Client: Which surface of the target does this minibinder cover? The target is an alkylhydroperoxidase AhpD family core domain protein from Bacillales.

Target sequence: MSLKPRMASPVALVPDLADPLQALGRALFASAEQSGIPKRTLFLVYLRVSRINGDSVCVELHSHNALQAGETPERVMAVAGWRDSARFTEAERAALALGEAMARIADRPDPVPDEIYREAERHYAGQALATLIAGIATANLYNRLNVATRQVAAAN

Starting binder: SEAEEIEWQRQRLKRTIRQAERIAAEDEGASEEERAEYARLSVEGMIIFISVFMGVPLDTLRALV

Co-folded model of the target and the binder:
């Protein structure tokens, strides 16, 4: 039996949804540039979040975006096991840990404990940290839209 | 480069169209109009997704298809 989504993407079906979402994305990219958080870091964290949420469309897009931003295939592949990989800097590890915690909010009462937050704060301060958090939230939003409707990653 | 990225996105949109057409073809109850609409919506959804996470303007991506 072929893979079949439940419907076309909600972002296409809701007529007034495209412009606010695009504006959100634009604001996040502008803020990342202003605050100095690398696009590569965002895409690696988005990839990790998307793997946790089981969103194949986002896994494919964020993997591609990471590679286009200068990542190696080896680092992209290692994201799922980042804790035991020497390929990531302390800043990247802090961002990945934060992304994981924010993808698993329902798993425990204090889902972003002080240890994770403080370590992120050591590497991303002020606007950079706010951008990272908002980006992770946005990735989660898209994961929910895709997962709820069983969107299928395009094959060749 | 910017040109390479645009071409990559063009190819991704083409793959999205082909997949949407294959999925629509498997829906025995759908009319040709319903199948075409599904393909259009699938492409539009991918365009919005790319725009949000890559910062490429919607009009730029729409021009690729």
């Amino acid at each position: 039996m072929s893979l079949k989504p439940r419907m076309a993407s909600p972002v296409a079906l809701v007529p007034d949804l495209a412009d606010p979402l695009q504006a959100l994305g634009r604001a996040l990219f502008a803020s990342a540039e202003q605050s100095g958080i690398p696009k590569r870091t965002l895409f690696l964290v988005y990839l990790r979040v998307s793997r946790i949420n089981g969103d194949s469309v986002c896994v494919e897009l964020h993997s591609h975006n990471a590679l286009q931003a200068g990542e190696t295939p080896e680092r992209v592949m290692a994201v799922a096991g980042w804790r035991d990989s020497a390929r990531f800097t302390e800043a990247e590890r802090a961002a990945l840990a934060l992304g994981e915690a924010m993808a698993r909010i329902a798993d425990r009462p204090d889902p972003v404990p002080d240890e994770i937050y403080r370590e992120a704060e050591r590497h991303y301060a002020g606007q950079a940290l706010a951008t990272l958090i908002a980006g992770i939230a946005t990735a989660n939003l898209y994961n929910r839209l895709n997962v709820a409707t069983r969107q299928v990653a395009a094959a060749n | 480069s910017e040109a390479e990225e645009i071409e990559w996105q063009r190819q991704r949109l083409k793959r999205t169209i082909r997949q949407a057409e294959r999925i629509a073809a498997e829906d025995e109850g759908a009319s040709e109009e319903e199948r075409a609409e599904y393909a259009r919506l699938s492409v539009e959804g991918m365009i919005i997704f790319i725009s949000v996470f890559m910062g490429v303007p919607l009009d730029t991506l729409r021009a690729l298809v």

Consultant: It covers a largely helical surface and loops near both ends of the target chain. Binder helix 2 lies across the target's Ala12, Leu21, Leu61 and Tyr142, helix 1 reaches its His64 and C-terminal tail, and helix 3 meets its Gln22. All structures and outcomes here are computed predictions, with no experiment behind them.

Client: Imagine a binder differing only by Phe49→Leu. How would its affinity compare?

Consultant: Predicted affinity is higher, so this becomes the parent, the best design so far and the base for further substitutions. On helix 2, leucine gives up the target's Val57, keeps Cys58, Leu61 and Tyr142, and adds a backbone hydrogen bond to Tyr142. A smaller hydrophobic side chain may let the helix settle closer.

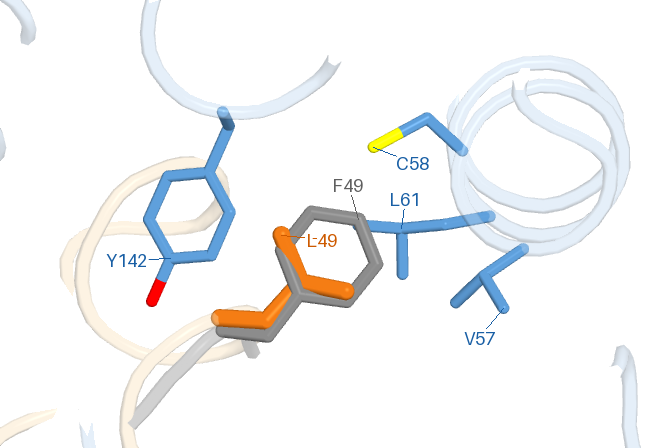
Phe49→Leu, with the old side chain gray, the new one orange, and target Val57, Cys58, Leu61 and Tyr142 blue. Throughout, dashed lines are the polar contacts of just the one model drawn; some don't hold up in repeat predictions, and the text doesn't count them.

Client: Is binding better after Leu49→Tyr, or not?

Consultant: No, it is predicted to be far worse. Tyrosine hydrogen-bonds to the target's Ser9 and Asn146 but loses Cys58, Leu61 and the backbone bond to Tyr142. Binder Phe53 also loses target Leu61. The large ring probably disturbs more than its hydroxyl repays, and Leu49 stays.

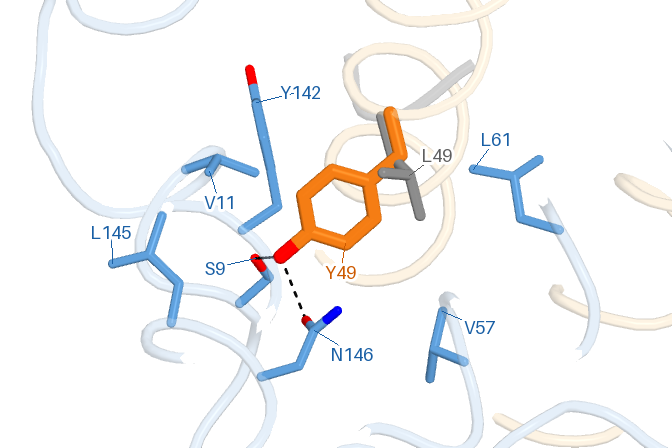
Leu49→Tyr among target Ser9, Leu61, Tyr142 and Asn146.

Client: What consequence does Arg22→His + Phe53→Thr + Met54→Thr have?

Consultant: Modelled binding becomes weaker. On helix 2, Phe53 fills a pocket of target Tyr46, Leu61, His62, Thr138, Ala139 and Tyr142. Threonine keeps only Leu61 and His62, though it bonds to target Asn65. Binder Thr54 loses its packing against target Phe43 and Asn65, and His22 on helix 1 releases the target's tail. I suspect the underfilled pocket, but the effects aren't separated.

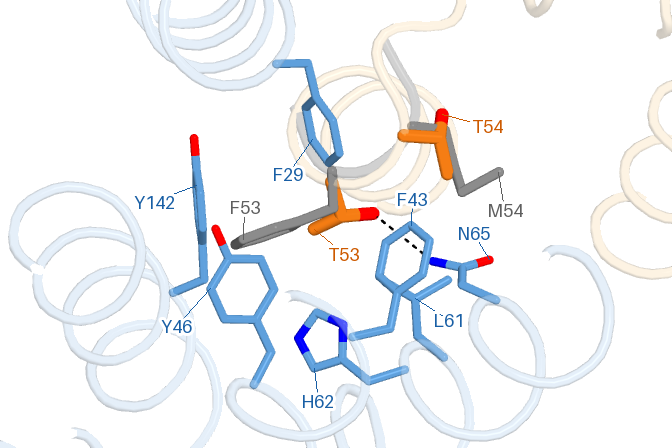
Phe53→Thr + Met54→Thr near target Phe43, Tyr46, His62 and Asn65.

Client: Suppose Pro57→Ser were present. Would this be a poorer binder?

Consultant: No, it is expected to be about as good, and the parent stays. Either loop residue only grazes target Gln22. Elsewhere, binder Gln9 and Arg12 gain hydrogen bonds to target Asn65 without evident benefit.

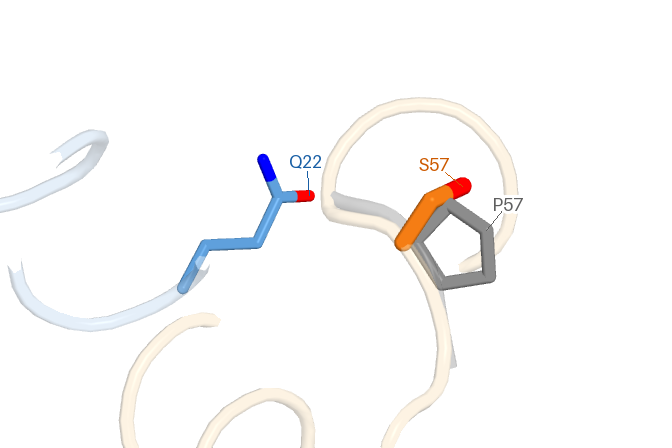
Pro57→Ser beside target Gln22.

Client: Would Arg12→Lys + Gly45→Lys + Leu49→Ala be a stronger or a weaker candidate?

Consultant: Weaker, the predictions suggest. On helix 1, Lys12 trades packing against target Leu61 for a salt bridge to Glu60. On helix 2, Lys45 reaches target Ser9 and Gln151, while Ala49 retains only its packing with target Tyr142. The new polar contacts may not make up for the missing leucine, though no substitution is isolated.

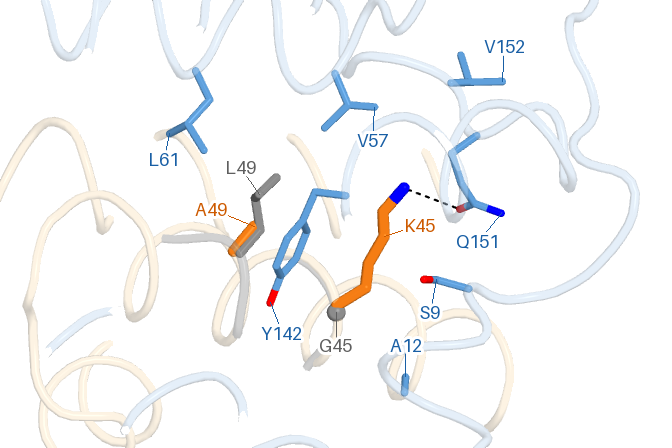
Gly45→Lys + Leu49→Ala with target Ser9, Leu61, Tyr142 and Gln151.

Client: How would affinity compare with only Leu58→Tyr changed?

Consultant: Computed affinity is roughly unchanged, so leucine stays. On helix 3 it rests against target Ala18 and Gln22, whereas tyrosine just brushes Gln22. Binder Val52 picks up contact with that glutamine, perhaps compensating.

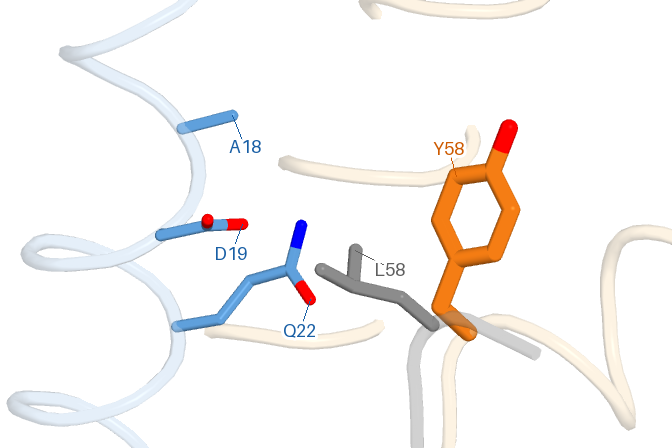
Leu58→Tyr near target Ala18, Asp19 and Gln22.

Client: Is binding better after Arg15→Leu + Val52→Lys + Leu58→Asn?

Consultant: No, the prediction is much worse. Val52 on helix 2 sits against target Leu21 and Tyr142. Lysine leaves Leu21 and extends toward the target's Leu24, Gly25 and Thr138, and binder Leu49 loses its backbone bond. Burying a charge there is a plausible cost, although three changes come together. Leu15's broader contact with the target's tail and Asn58's hydrogen bonds to target Ala18 and Gln22 don't rescue the variant.

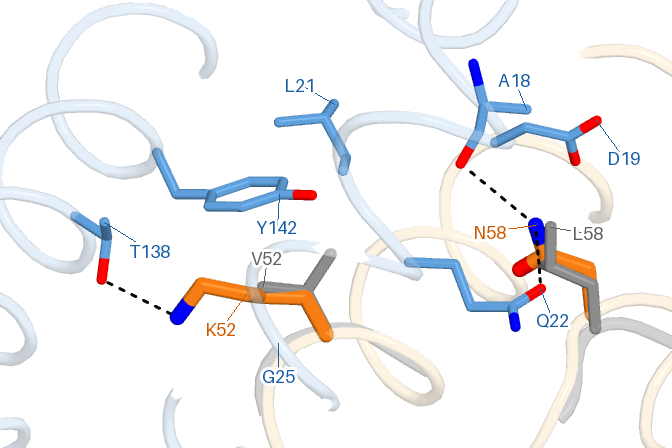
Val52→Lys + Leu58→Asn among target Ala18, Leu21, Gln22 and Tyr142.

Client: What does Thr16→Phe do to binding?

Consultant: Predicted binding weakens. This helix 1 threonine hardly reaches target Ala154, and phenylalanine lies against it, but binder Ile48 loses target Leu21. The added bulk may shift the binder, though the contacts give no firm explanation.

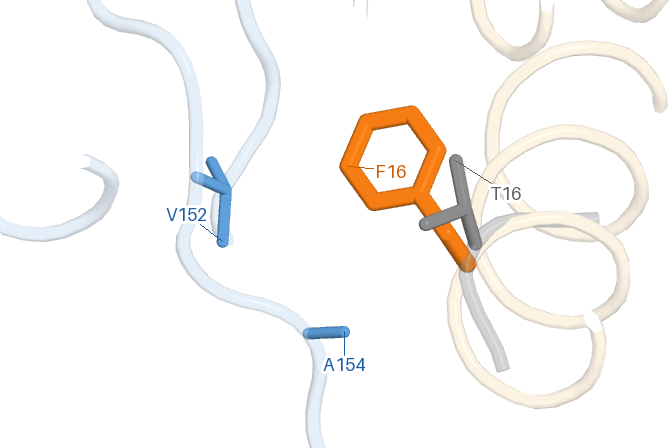
Thr16→Phe beside target Val152 and Ala154.

Client: With Ser51→His, would it become a poorer binder?

Consultant: Yes, a far poorer one in the predictions. The helix 2 serine only skims target Gln22, while histidine presses against Gln22 and Arg26. Binder Ile48 loses target Leu21, Leu58 loses target Ala18, and Leu49's backbone bond disappears. The ring seems to wedge the surfaces apart.

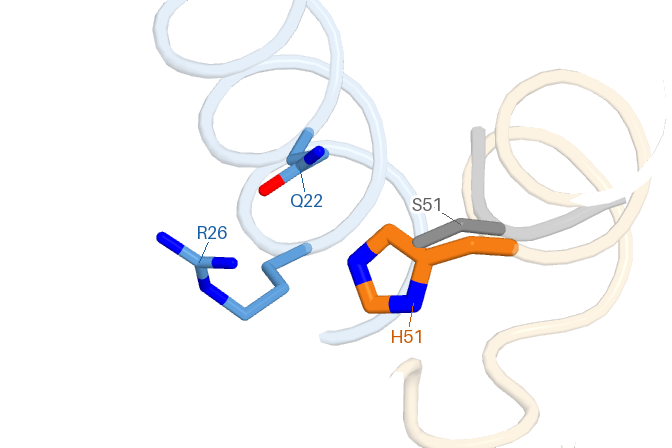
Ser51→His with target Gln22 and Arg26.

Client: Is the Glu26→Asp variant a stronger or a weaker candidate?

Consultant: Neither; it is modelled as equivalent, and the parent stays. The shorter acid on helix 1 loses the hydrogen bond to target Ser2, suggesting that this peripheral bond contributes little.

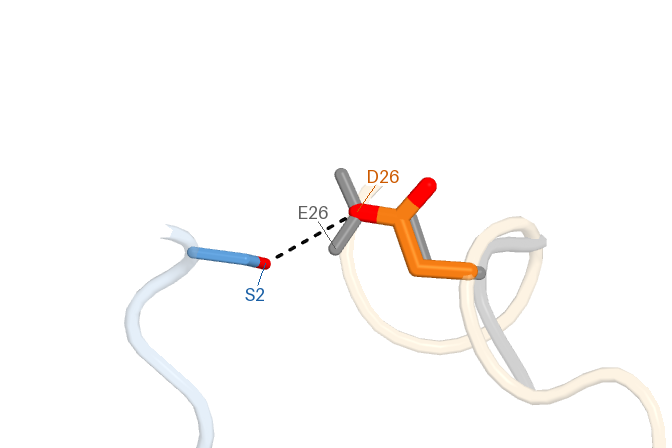
Glu26→Asp beside target Ser2.

Client: Imagine the parent with Leu41→Gln + Met46→Val + Phe53→His. How would affinity compare?

Consultant: Predicted affinity is far lower. All three lie on helix 2. Gln41 keeps target Leu13 but loses Ala8 and Ala12, and position 46 has little contact either way. His53 loses target Thr138 and Ala139, and Leu49's backbone bond goes too. Making two hydrophobic contact points more polar probably hurts, but this variant can't apportion the cost.

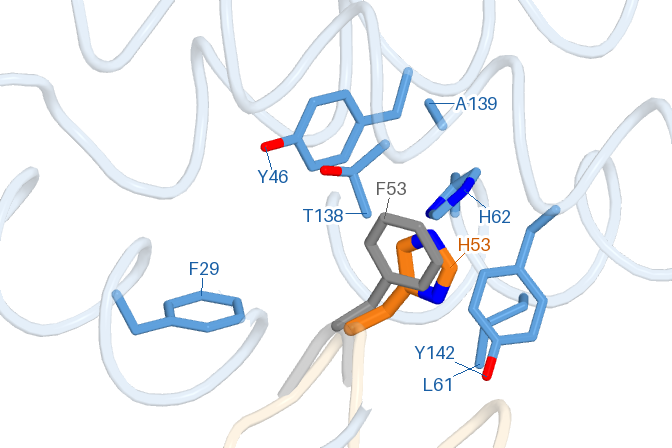
Phe53→His among target Tyr46, His62, Thr138 and Ala139.

Client: Is binding better after Met54→Gln, or not?

Consultant: Better, yes, by prediction, and this is the new parent. At the end of helix 2, glutamine gives up target Phe43 but stays against Asn65 and hydrogen-bonds to it. An amide plausibly suits that polar neighbour better. Binder Glu5, Trp8 and Ile23 also gain contacts with target His64, Leu61 and Lys4, respectively.

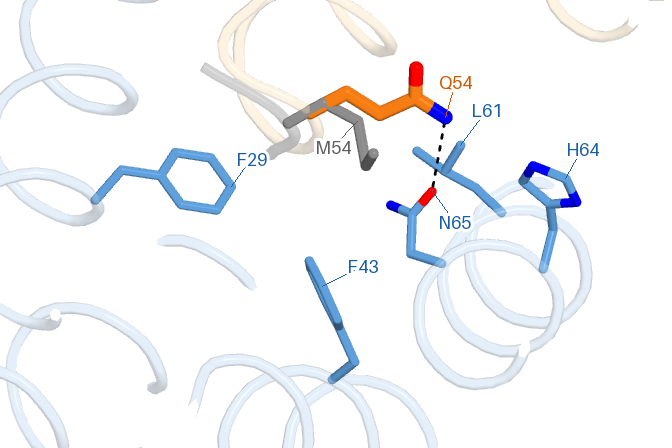
Met54→Gln near target Phe43, His64 and Asn65.

Client: What consequence does Phe53→His have by itself?

Consultant: Computed binding becomes much weaker. Histidine keeps target Tyr46, Leu61, His62 and Tyr142 but loses Thr138, Ala139 and a backbone hydrogen bond to Asn65. Binder Trp8 also loses target Leu61 and its bond to His64. A smaller, polar ring apparently can't replace phenylalanine in this pocket.

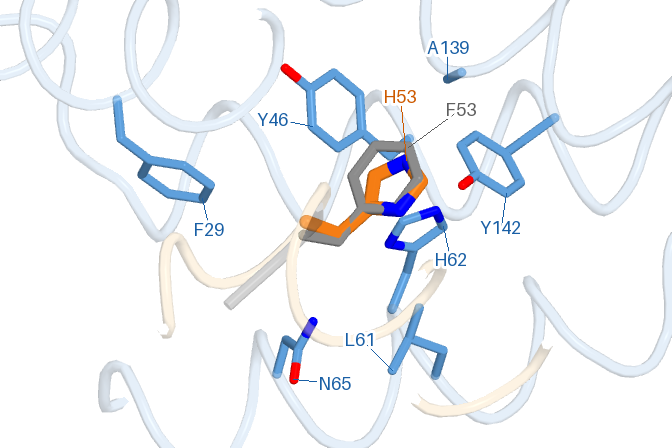
Phe53→His with target Tyr46, Leu61, Asn65 and Ala139.

Client: Suppose Ser1→Gly + Arg12→Ala + Ile17→Met were present. Would the binder be poorer?

Consultant: No, it is predicted to be better, and all three pass into the new parent. None of these residues, at the N-terminus and on helix 1, holds a lasting target contact; Arg12 only grazes target Val57 and Ala154 beforehand. Binder Arg15 gains target Ala155, but the contacts don't really explain the improvement or single out a substitution.

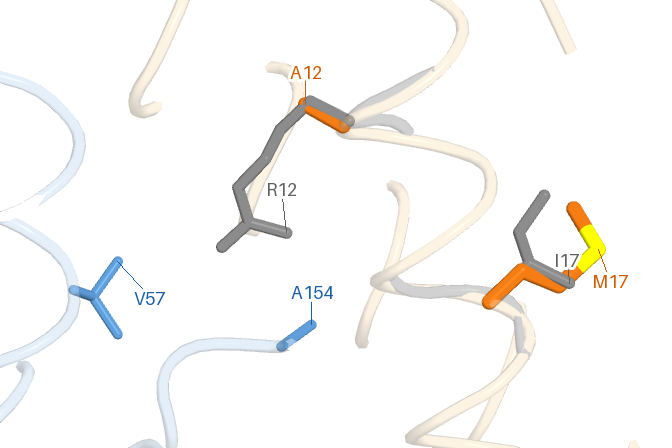
Arg12→Ala + Ile17→Met with target Val57 and Ala154.

Client: Would Arg15→Leu alone make a stronger or a weaker candidate?

Consultant: Neither, as modelled, so Arg15 stays. Leucine keeps target Asn156 and drops Ala154 and Ala155 at no clear cost. That points toward Lys52 or Asn58 as the trouble in the earlier combination, although the parent differs.

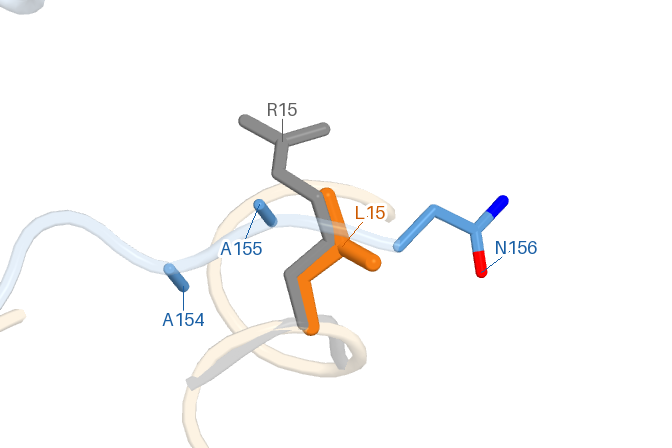
Arg15→Leu beside target Ala154, Ala155 and Asn156.

Client: If only Arg22→Glu differed, how would affinity compare?

Consultant: Expected affinity is comparable, and the parent stays. Glutamate loses the hydrogen bond to the backbone of target Asn156, and binder Gln19 loses its bond to target Val152. These bonds may be worth little because water can replace them.

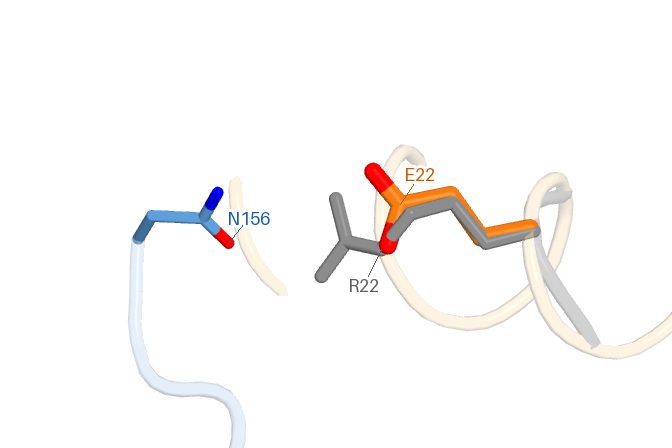
Arg22→Glu near target Asn156.

Client: Is binding better after Arg15→Lys + Phe53→Asp + Gln54→Ala?

Consultant: No, it is predicted to be far worse. Asp53 bonds to target His62 and Asn65 but abandons Tyr46, Thr138, Ala139 and Tyr142. Ala54 loses target Asn65, and Lys15 keeps only target Asn156. A short, charged group in place of the ring is the likeliest cause, consistent with the other variants at 53, though it isn't isolated here.

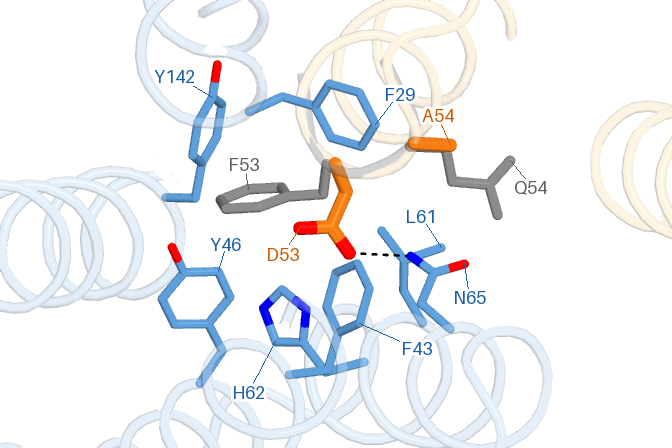
Phe53→Asp + Gln54→Ala among target Tyr46, His62, Asn65 and Tyr142.

Client: Which design ranks best overall?

Consultant: The one carrying Ser1→Gly + Arg12→Ala + Ile17→Met + Phe49→Leu + Met54→Gln. It is predicted to bind far better than the start, with a confidently modelled interface.

Its sequence: GEAEEIEWQRQALKRTMRQAERIAAEDEGASEEERAEYARLSVEGMIILISVFQGVPLDTLRALV

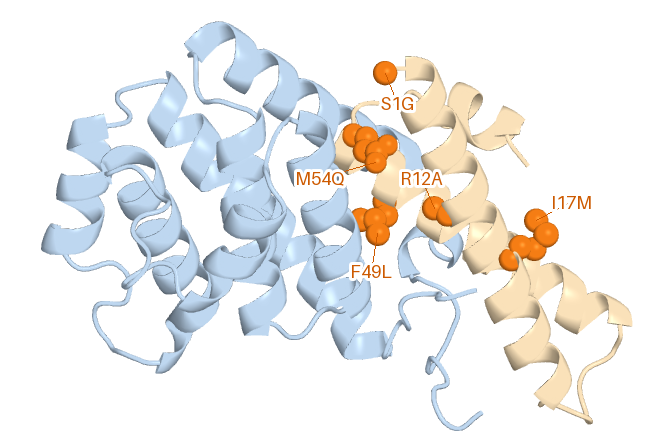
The final complex, with the target pale blue, the binder pale orange, and side chains that differ from the start as orange spheres.

Client: What does this target want from a binder?

Consultant: The predictions favor a closely fitted helix 2. That means phenylalanine at 53 in the pocket bounded by target Tyr46, Ala139 and Tyr142, a medium aliphatic leucine at 49 against target Leu61, and glutamine at 54 to pair with target Asn65. They also favor a small residue at 51 and, on less direct evidence, hydrophobic ones at 41, 48 and 52.

They disfavor aromatic rings at binder position 49, added bulk at 16 or 51, polar replacements at 53 and probably charge at 52. Positions 15, 22, 26, 57 and 58 each tolerate the single substitution tried. Extra hydrogen bonds are not expected to pay when they come at the expense of helix 2's central hydrophobic packing.